# Shaping a nanobody against a DUF1841 family protein

The target was a DUF1841 family protein from Nitrospinota, or possibly one domain of it. The site considered here combined a largely helical face with a short stretch of strand and the loop at the end of the chain.

Target sequence: MDFDKESQQRILRVAADKNEGRPTEELDERIARVLELHPEFDSIWEEGDMASIPREINGMIVNPFVHTVLHVIIDRQLQVGDPDYIAAAHTRLTEQGMDSHEALHAIIAIYANLHFAGTRKSTQFDSLDYETQVNSLAYKTE

Starting nanobody (VHH) sequence: DVQLVESGGGLVQPGGSLRLSCAASESDFRFNNYAWYRQGPGEQRELVAVIYAFFSPAYADSVKGRFTISRDNAKNMVYLLMSNLRPEDTAVYYCNRFFDGPWGQGTQVTVSS

Modelled complex:
Amino acid sequence: MDFDKESQQRILRVAADKNEGRPTEELDERIARVLELHPEFDSIWEEGDMASIPREINGMIVNPFVHTVLHVIIDRQLQVGDPDYIAAAHTRLTEQGMDSHEALHAIIAIYANLHFAGTRKSTQFDSLDYETQVNSLAYKTE
Amino acid sequence: DVQLVESGGGLVQPGGSLRLSCAASESDFRFNNYAWYRQGPGEQRELVAVIYAFFSPAYADSVKGRFTISRDNAKNMVYLLMSNLRPEDTAVYYCNRFFDGPWGQGTQVTVSS
């Protein structure tokens, strides 16, 4: 899934259809699960194209569209088990006592930093640095 | 080559407040994520708060409602405002780029009557 307008329209459609039964496509089902993690966005999806604009939610500036795409990307990595260090990191953080959703956010933040750094510098996603940073995540350290 | 320098620690009475500062020397500061960790005597270093470039901050349950993490992208500074301090908040506090980099010396916070 990508940060383009086609992905935005797909998320808006899944949000609009959430009471019409379970989606049949794997990507739409993943989007639906991610939307359930952030019910504070529910009313925002009713705003159509305006849902992609950064806004203040619970005292912080958030872009709901960007946030949702990032969740979908990491959810897929976890479910598929590729890269395998993503599931390992999530398990490690939660076993150390971190909330499961916040552990997702820590991993997502690494992905986002590397993705947008690559976009700003017109470089490829650095998958070695992704592994290195994810493996260094810790809720408790020595 | 990131250098993170903590300051602002000290001795404070229970119920008091302190603001810790973290000076970062890096060019992409506003796109990076930063965290405060703390280590009490004989304890593991634990995450206290995270400030993200793209996400709302997160806090350990023990400090929620009392501590506020913030950043100043113009000055490349991360702050931790600690309010209503308790003796169990006594620790060396470390600022770190959240996933990367070595630990500094930290800044000591002592909460004692």

All structures and outcomes were computed rather than measured, with each change judged by how a structure prediction model rated the interface. Residues were numbered sequentially along each chain, without an antibody numbering scheme. Every substitution was made in the binder, and each round started from the baseline, meaning the best design up to that point.

## The three binding loops

Round 1 combined p.Asn32Tyr in CDR1, the first of the nanobody's three binding loops, with p.Tyr52Phe in CDR2. The starting design could not be placed reliably on the target, so neither original residue had assignable contacts. The variant underperformed in silico and was set aside. Its placement was also uncertain, leaving no structural explanation.

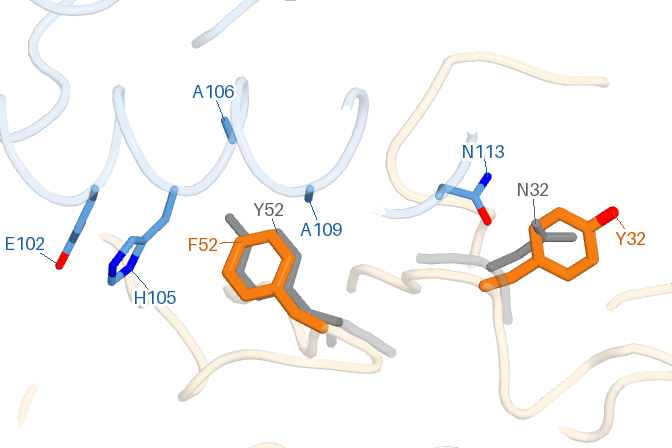
Binder p.Asn32Tyr and p.Tyr52Phe (old side chains gray, new ones orange) with target Glu102, His105, Ala106, Ala109 and Asn113 (blue). Each close-up shows one of several predicted models, with close polar atoms joined by dashes; some don't hold up in repeat predictions, and the text doesn't count them.

Round 2 brought together p.Tyr52Phe and p.Phe55Asn in CDR2 and p.Phe99Ile in CDR3, replacing aromatic residues that had no established partners. The modelled interface deteriorated, and the starting sequence remained the baseline. Again no dependable pose emerged, so the loss could not be traced to any contact.

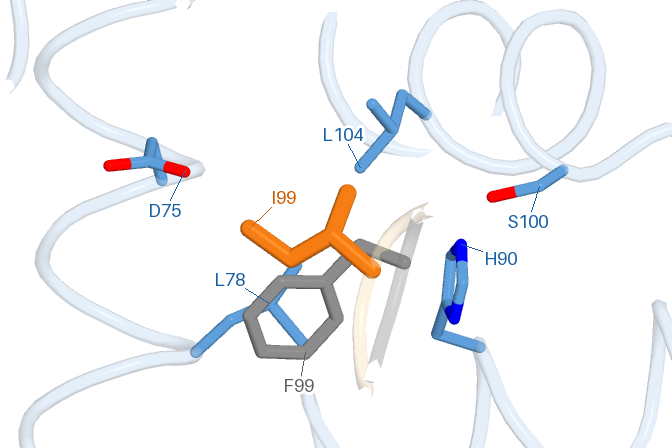
Binder p.Phe99Ile, with the old binder laid onto the new pose, beside target Asp75, Leu78, His90, Ser100 and Leu104.

Round 3 reversed a charge in CDR3 through p.Asp100Lys. Like the rest of the starting binder, the aspartate had no contacts that could be trusted. This variant outperformed the baseline in silico by a wide margin and replaced it. The binder now had a defined pose, with its Lys100 just reaching target Asp129 and Gln133. An aspartate near Asp129 would probably have been repelled, whereas lysine offered a complementary charge on a long, flexible side chain. Since the new contact was light, relief of repulsion may have mattered as much as attraction.

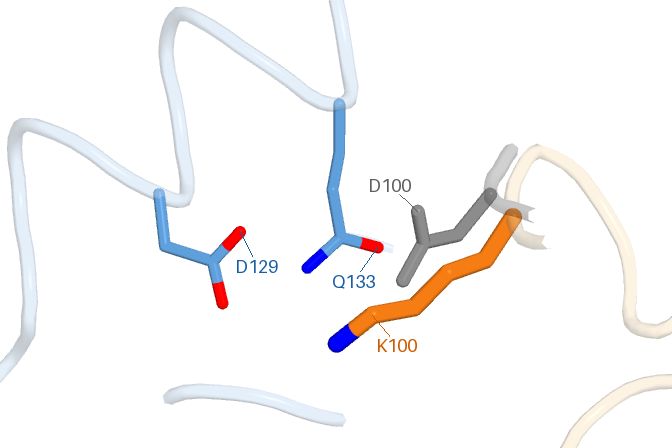
Binder p.Asp100Lys with target Asp129 and Gln133.

## CDR2 and the helical face

Round 4 introduced p.Tyr59Pro in CDR2, where the tyrosine had grazed target Glu102. The modelled interface held steady, and the baseline was kept. Proline made no persistent target contact. Elsewhere, binder Asn33 gained a hydrogen bond to the backbone of target Ala109, while binder Ala58 lost its packing against target Glu102. These small shifts may have offset each other.

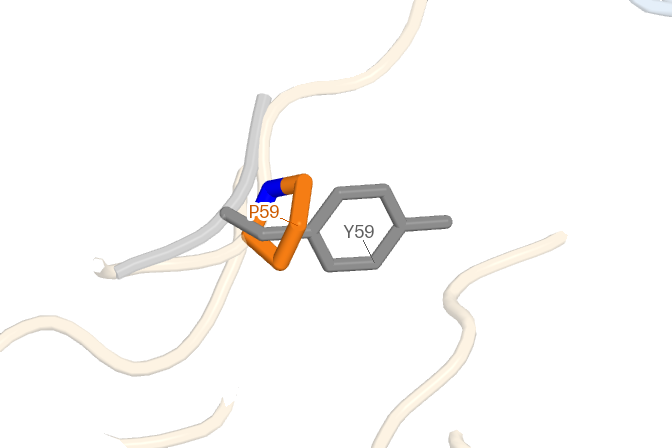
Binder p.Tyr59Pro, with no target residue close enough to be drawn.

Round 5 combined p.Asp28Gln in CDR1 with p.Phe54Leu and p.Pro57Leu in CDR2. The aspartate had brushed target Arg120 and Lys121, the phenylalanine had rested on target Ala112 and Phe116, and the proline had lain against target Met60. The modelled interface deteriorated sharply, and the variant, which no longer had a reliable pose, was dropped. Losing a negative charge near basic residues, an aromatic contact or the proline's restraint on the loop could each have contributed.

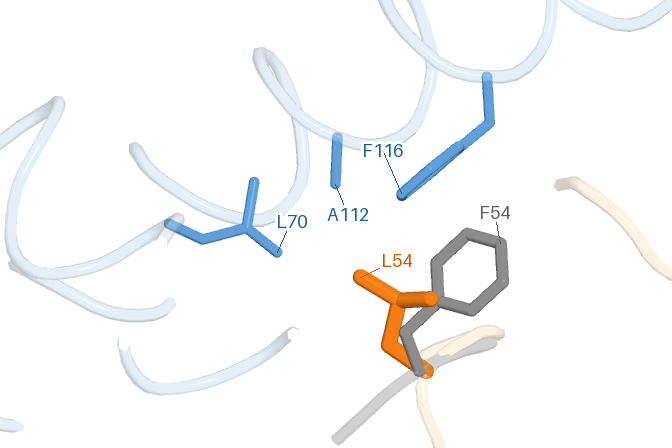
Binder p.Phe54Leu, with the variant laid onto the earlier pose, beside target Leu70, Ala112 and Phe116.

## Where the loops met the nonpolar surface

Round 6 paired p.Tyr52Phe in CDR2 with p.Phe99Pro in CDR3. The tyrosine had covered target His105, Ala106 and Ala109. The phenylalanine had packed against target Ile110, Gln133 and Leu137, with a backbone hydrogen bond to Ser136. The pair outperformed the baseline in silico and was carried forward.

Binder Phe52 kept the same partners, and binder Pro99 kept its predecessor's packing, now lying against target Ser136 without the hydrogen bond. Binder Gln44 and Lys100 gained packing on target Lys140 and Gln133, respectively, while binder Pro57 lost its packing on target Met60. Proline may have stiffened CDR3 in a suitable shape, although neither substitution was tested alone.

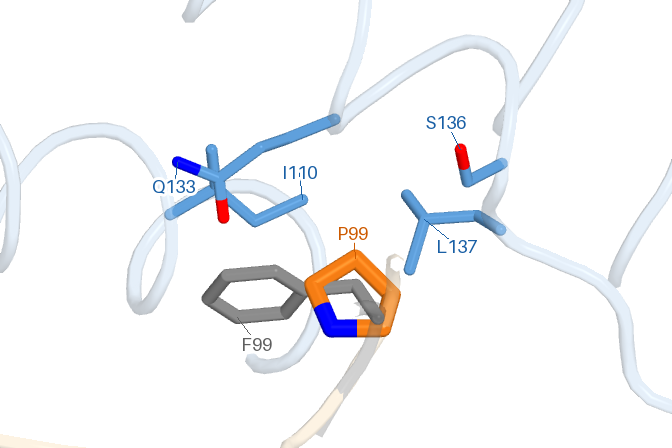
Binder p.Phe99Pro with target Ile110, Gln133, Ser136 and Leu137.

Round 7 made p.Asn33Phe in CDR1 together with p.Phe52Tyr and p.Phe55Leu in CDR2. Binder Asn33 had only skimmed target Ala109, binder Phe52 had covered target His105, Ala106 and Ala109, and binder Phe55 had sat against target His67, Leu70, Ile108 and Ala109. The modelled interface improved, and all three entered the baseline.

The new Phe33 packed against target Ala109 and Asn113, the restored Tyr52 against target Ala106 and Ala109, and the new Leu55 against target His105 and Ala109. Binder Asn32 lost a hydrogen bond to target Asn113, and binder Phe98 and Pro99 lost packing on target Ala106 and Ile110, respectively. Alanines leave room on a helix for a partner's larger side chains, and this arrangement of bulk around target Ala109 may have fitted better.

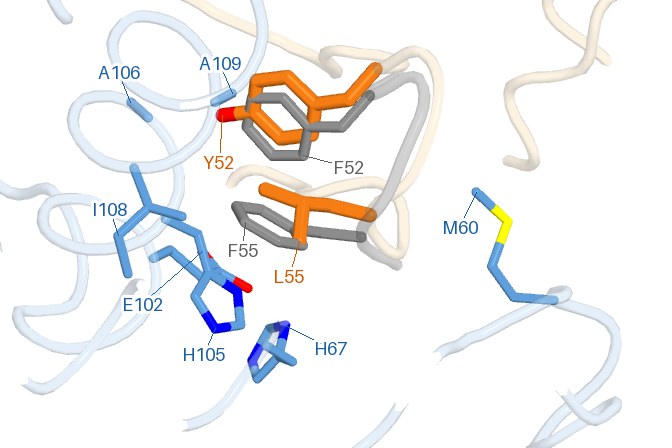
Binder p.Phe55Leu and p.Phe52Tyr with target Met60, His67, Glu102, His105, Ala106, Ile108 and Ala109.

Round 8 restored two starting residues through p.Leu55Phe and p.Pro99Phe. The leucine had contacted target His105 and Ala109, and the proline target Gln133, Ser136 and Leu137. In silico, the variant underperformed severely and was discarded. It could not be placed with confidence, even though both phenylalanines had been accommodated in round 3. The only difference from that design was binder Phe33, which suggested that the three large rings together crowded the interface or distorted the loops.

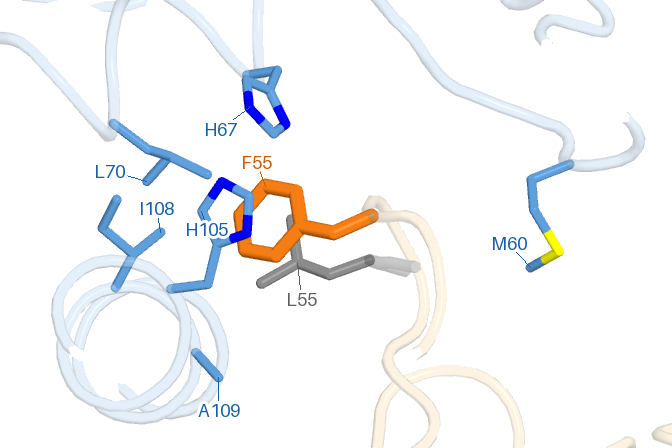
Binder p.Leu55Phe with target Met60, His67, Leu70, His105, Ile108 and Ala109.

## The CDR2 rim and neighboring CDR1

Round 9 tested p.Tyr59His, replacing the tyrosine that lightly touched target Glu102. The variant performed on a par with the baseline and was not adopted. Histidine, like proline earlier, found no lasting partner, suggesting that this side chain contributed little to the interface.

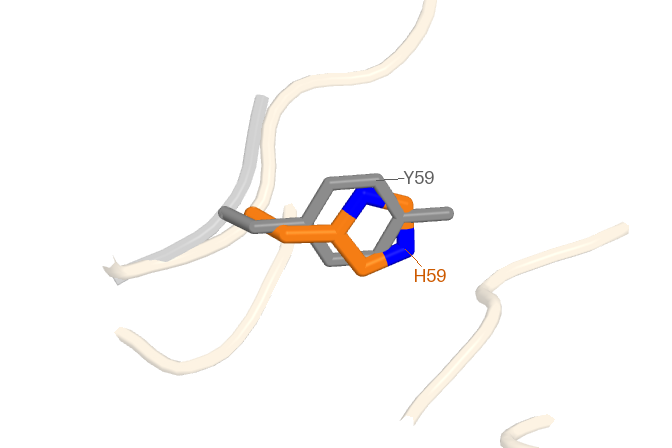
Binder p.Tyr59His, with no target residue near enough to appear.

Round 10 joined p.Phe33Met to p.Leu55Val. Both old residues had leaned on target Ala109, with the phenylalanine also meeting target Asn113 and the leucine target His105. The modelled interface neither improved nor deteriorated appreciably, so the baseline stood. Methionine packed against target Ala109 and Ile110, valine kept the leucine's partners, and binder Phe54 gained packing on target Phe116. This patch apparently accepted nonpolar side chains of several shapes.

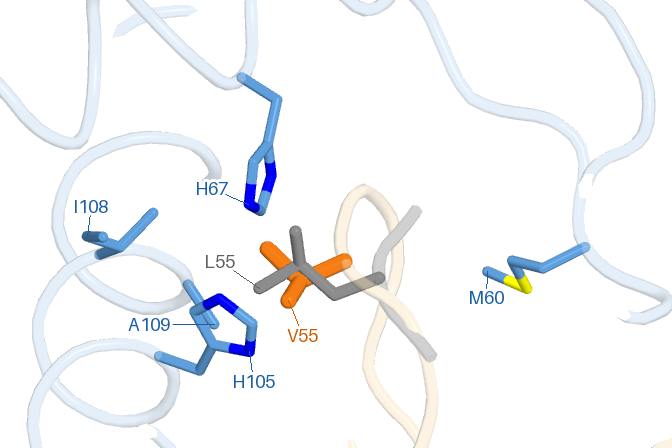
Binder p.Leu55Val with target Met60, His67, His105, Ile108 and Ala109.

Round 11 made p.Phe54Ile in CDR2, where the ring by then had only glancing contact with target Met60 and Ile61. The result was essentially level, and phenylalanine was retained. Isoleucine brushed target Met60, Leu70, Ala112 and Phe116, while binder Leu55 gained packing on target Ile108. One loose hydrophobic contact seemed to have replaced another, so an aromatic ring was probably unnecessary here.

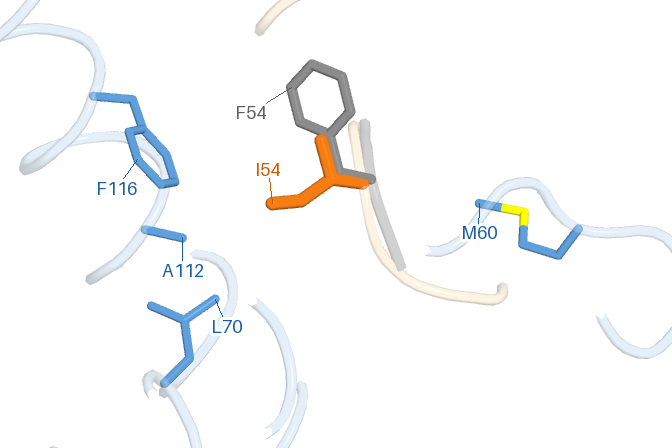
Binder p.Phe54Ile with target Met60, Leu70, Ala112 and Phe116.

Round 12 changed neighboring residues with p.Phe54Met and p.Leu55Val. The phenylalanine had skirted target Met60 and Ile61, and the leucine had rested on target His105 and Ala109. In silico, the variant roughly matched the baseline, which stayed in place. Methionine reached target Phe116, valine preserved the leucine's contacts, and the binder's framework Glu46 packed against target Lys140. Both positions kept their hydrophobic character, which may explain the tolerance, but the added contacts brought no evident benefit.

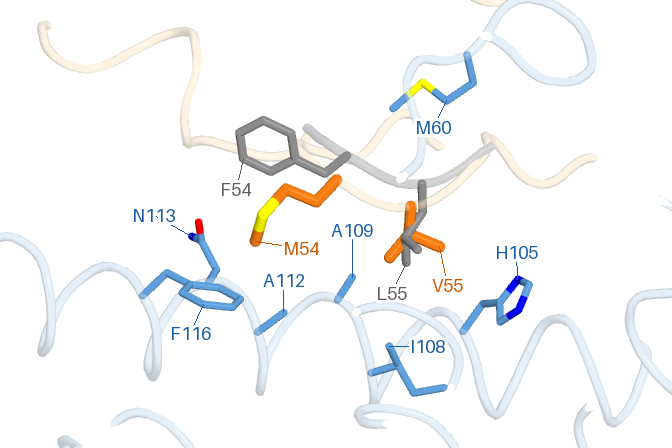
Binder p.Phe54Met and p.Leu55Val with target Met60, His105, Ile108, Ala109, Ala112, Asn113 and Phe116.

Round 13 introduced polar side chains through p.Phe33Asn in CDR1 and p.Ala58Ser in CDR2. The phenylalanine had lain against target Ala109 and Asn113, and the alanine against target Glu102. The modelled interface fared about the same, and neither substitution was kept. Serine retained the packing and added a hydrogen bond to target Glu102, while asparagine only grazed the ring's former partners. Binder Asn32 regained its hydrogen bond to target Asn113, and binder Phe54 and Leu55 gained packing on target Phe116 and Ile108, respectively. These gains may have compensated for the missing ring.

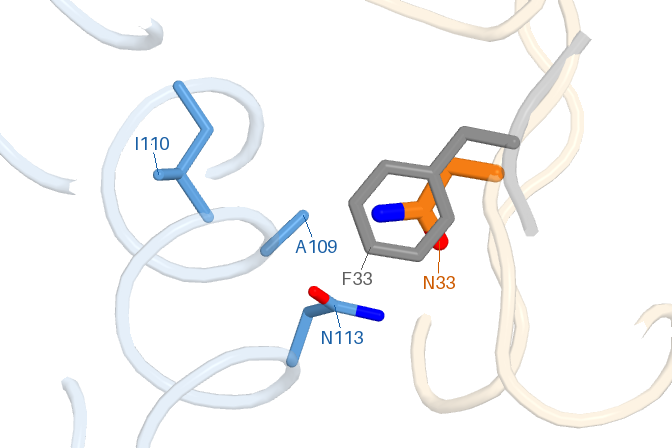
Binder p.Phe33Asn with target Ala109, Ile110 and Asn113.

Round 14 applied p.Phe33Asn alone, again removing the ring from target Ala109 and Asn113. Performance in silico was much as before, and the baseline kept its Phe33. Asparagine touched those residues lightly, binder Asn32 bonded to target Asn113, and binder Tyr52 and Leu55 gained packing on target His105 and His67, respectively. The comparison suggested that the serine in round 13 had added little. It also implied that the gain in round 7 had not required Phe33, pointing toward binder position 52, position 55 or both.

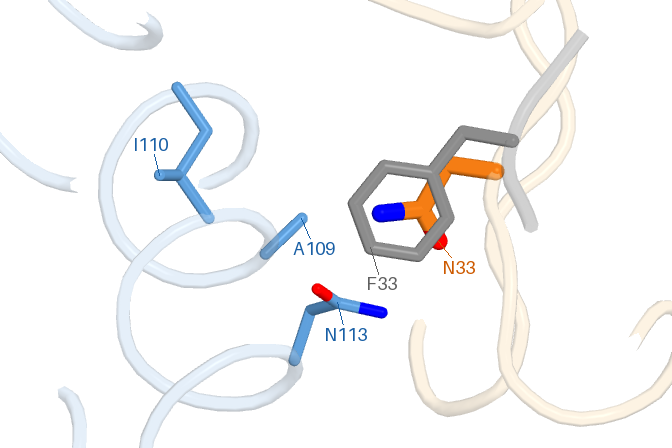
Target Ala109, Ile110 and Asn113 around binder p.Phe33Asn.

## CDR1 and CDR2 along the target helix

Round 15 combined p.Ala53Pro, p.Leu55Gln and p.Tyr59Ser, all in CDR2. The alanine had made no persistent contact, the leucine had packed against target His105 and Ala109, and the tyrosine had just reached target Glu102. A large deterioration of the modelled interface followed, and the variant was rejected. No trustworthy pose remained. Glutamine may have been too polar for a spot that accepted leucine and valine, or proline may have bent the loop unfavorably. Serine seemed a less likely cause, given the earlier tolerance at binder position 59.

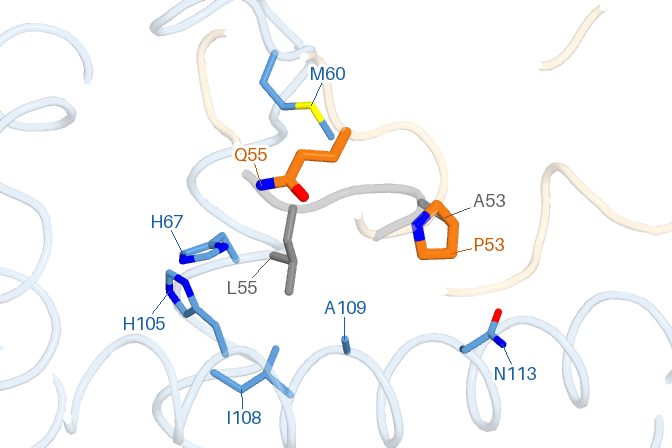
Binder p.Leu55Gln and p.Ala53Pro, with the variant laid onto the earlier pose, beside target Met60, His67, His105, Ile108, Ala109 and Asn113.

Round 16 paired p.Phe31Asn in CDR1 with p.Tyr52Asn in CDR2. The phenylalanine had packed against target Arg120 and used its backbone to hydrogen-bond to target Asn113, while the tyrosine had covered target Ala106 and Ala109. The variant underperformed heavily in silico, leaving the baseline unchanged. Its position on the target became uncertain. Small polar amides probably could not replace the broad packing surfaces of the rings, though the two effects could not be separated.

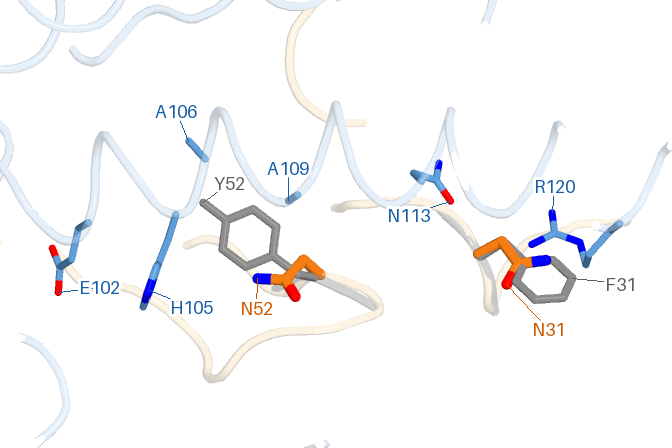
Binder p.Phe31Asn and p.Tyr52Asn, with the variant laid onto the earlier pose, beside target Glu102, His105, Ala106, Ala109, Asn113 and Arg120.

## The whole interface

The best design was the one from round 7, which carried p.Asn33Phe, p.Phe55Leu, p.Phe99Pro and p.Asp100Lys relative to the start. It far outperformed the starting nanobody in silico and had a confidently predicted interface.

Final sequence: DVQLVESGGGLVQPGGSLRLSCAASESDFRFNFYAWYRQGPGEQRELVAVIYAFLSPAYADSVKGRFTISRDNAKNMVYLLMSNLRPEDTAVYYCNRFPKGPWGQGTQVTVSS

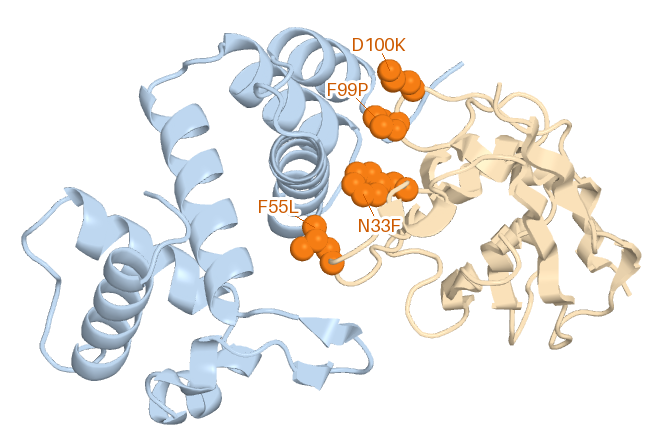
The final complex, with the target pale blue, the binder pale orange and side chains that differ from the start as orange spheres.

The binder's unchanged framework held the target's terminal loop. Binder Arg45 and Leu47 formed backbone-to-backbone hydrogen bonds with target Thr141 and Tyr139, respectively. Binder Tyr37 bonded to the backbone of target Ala138, binder Gln44 bonded to target Glu142, and binder Trp103 lay against target Thr141. On the helical face, framework Lys64 formed a salt bridge with target Glu102. None of these positions was tested.

Within the loops, the predictions most clearly favored lysine over aspartate at binder position 100, where it ultimately formed a salt bridge with target Asp129. Beside it, the preferred design placed binder Phe98 and a compact Pro99 against target Leu137. On evidence from combined substitutions, the predictions also favored aromatic residues at binder positions 31 and 52, facing target Arg120 and the Ala106 and Ala109 patch, respectively, and leucine or valine at binder position 55, facing target His105 and Ala109.

Binder positions 33, 58 and 59 were more permissive, and position 54 accepted isoleucine or methionine. The combinations to avoid, according to the predictions, were phenylalanines at binder positions 33, 55 and 99 together, and sets of substitutions that made the main packing residues polar or added or removed a proline at position 53 or 57.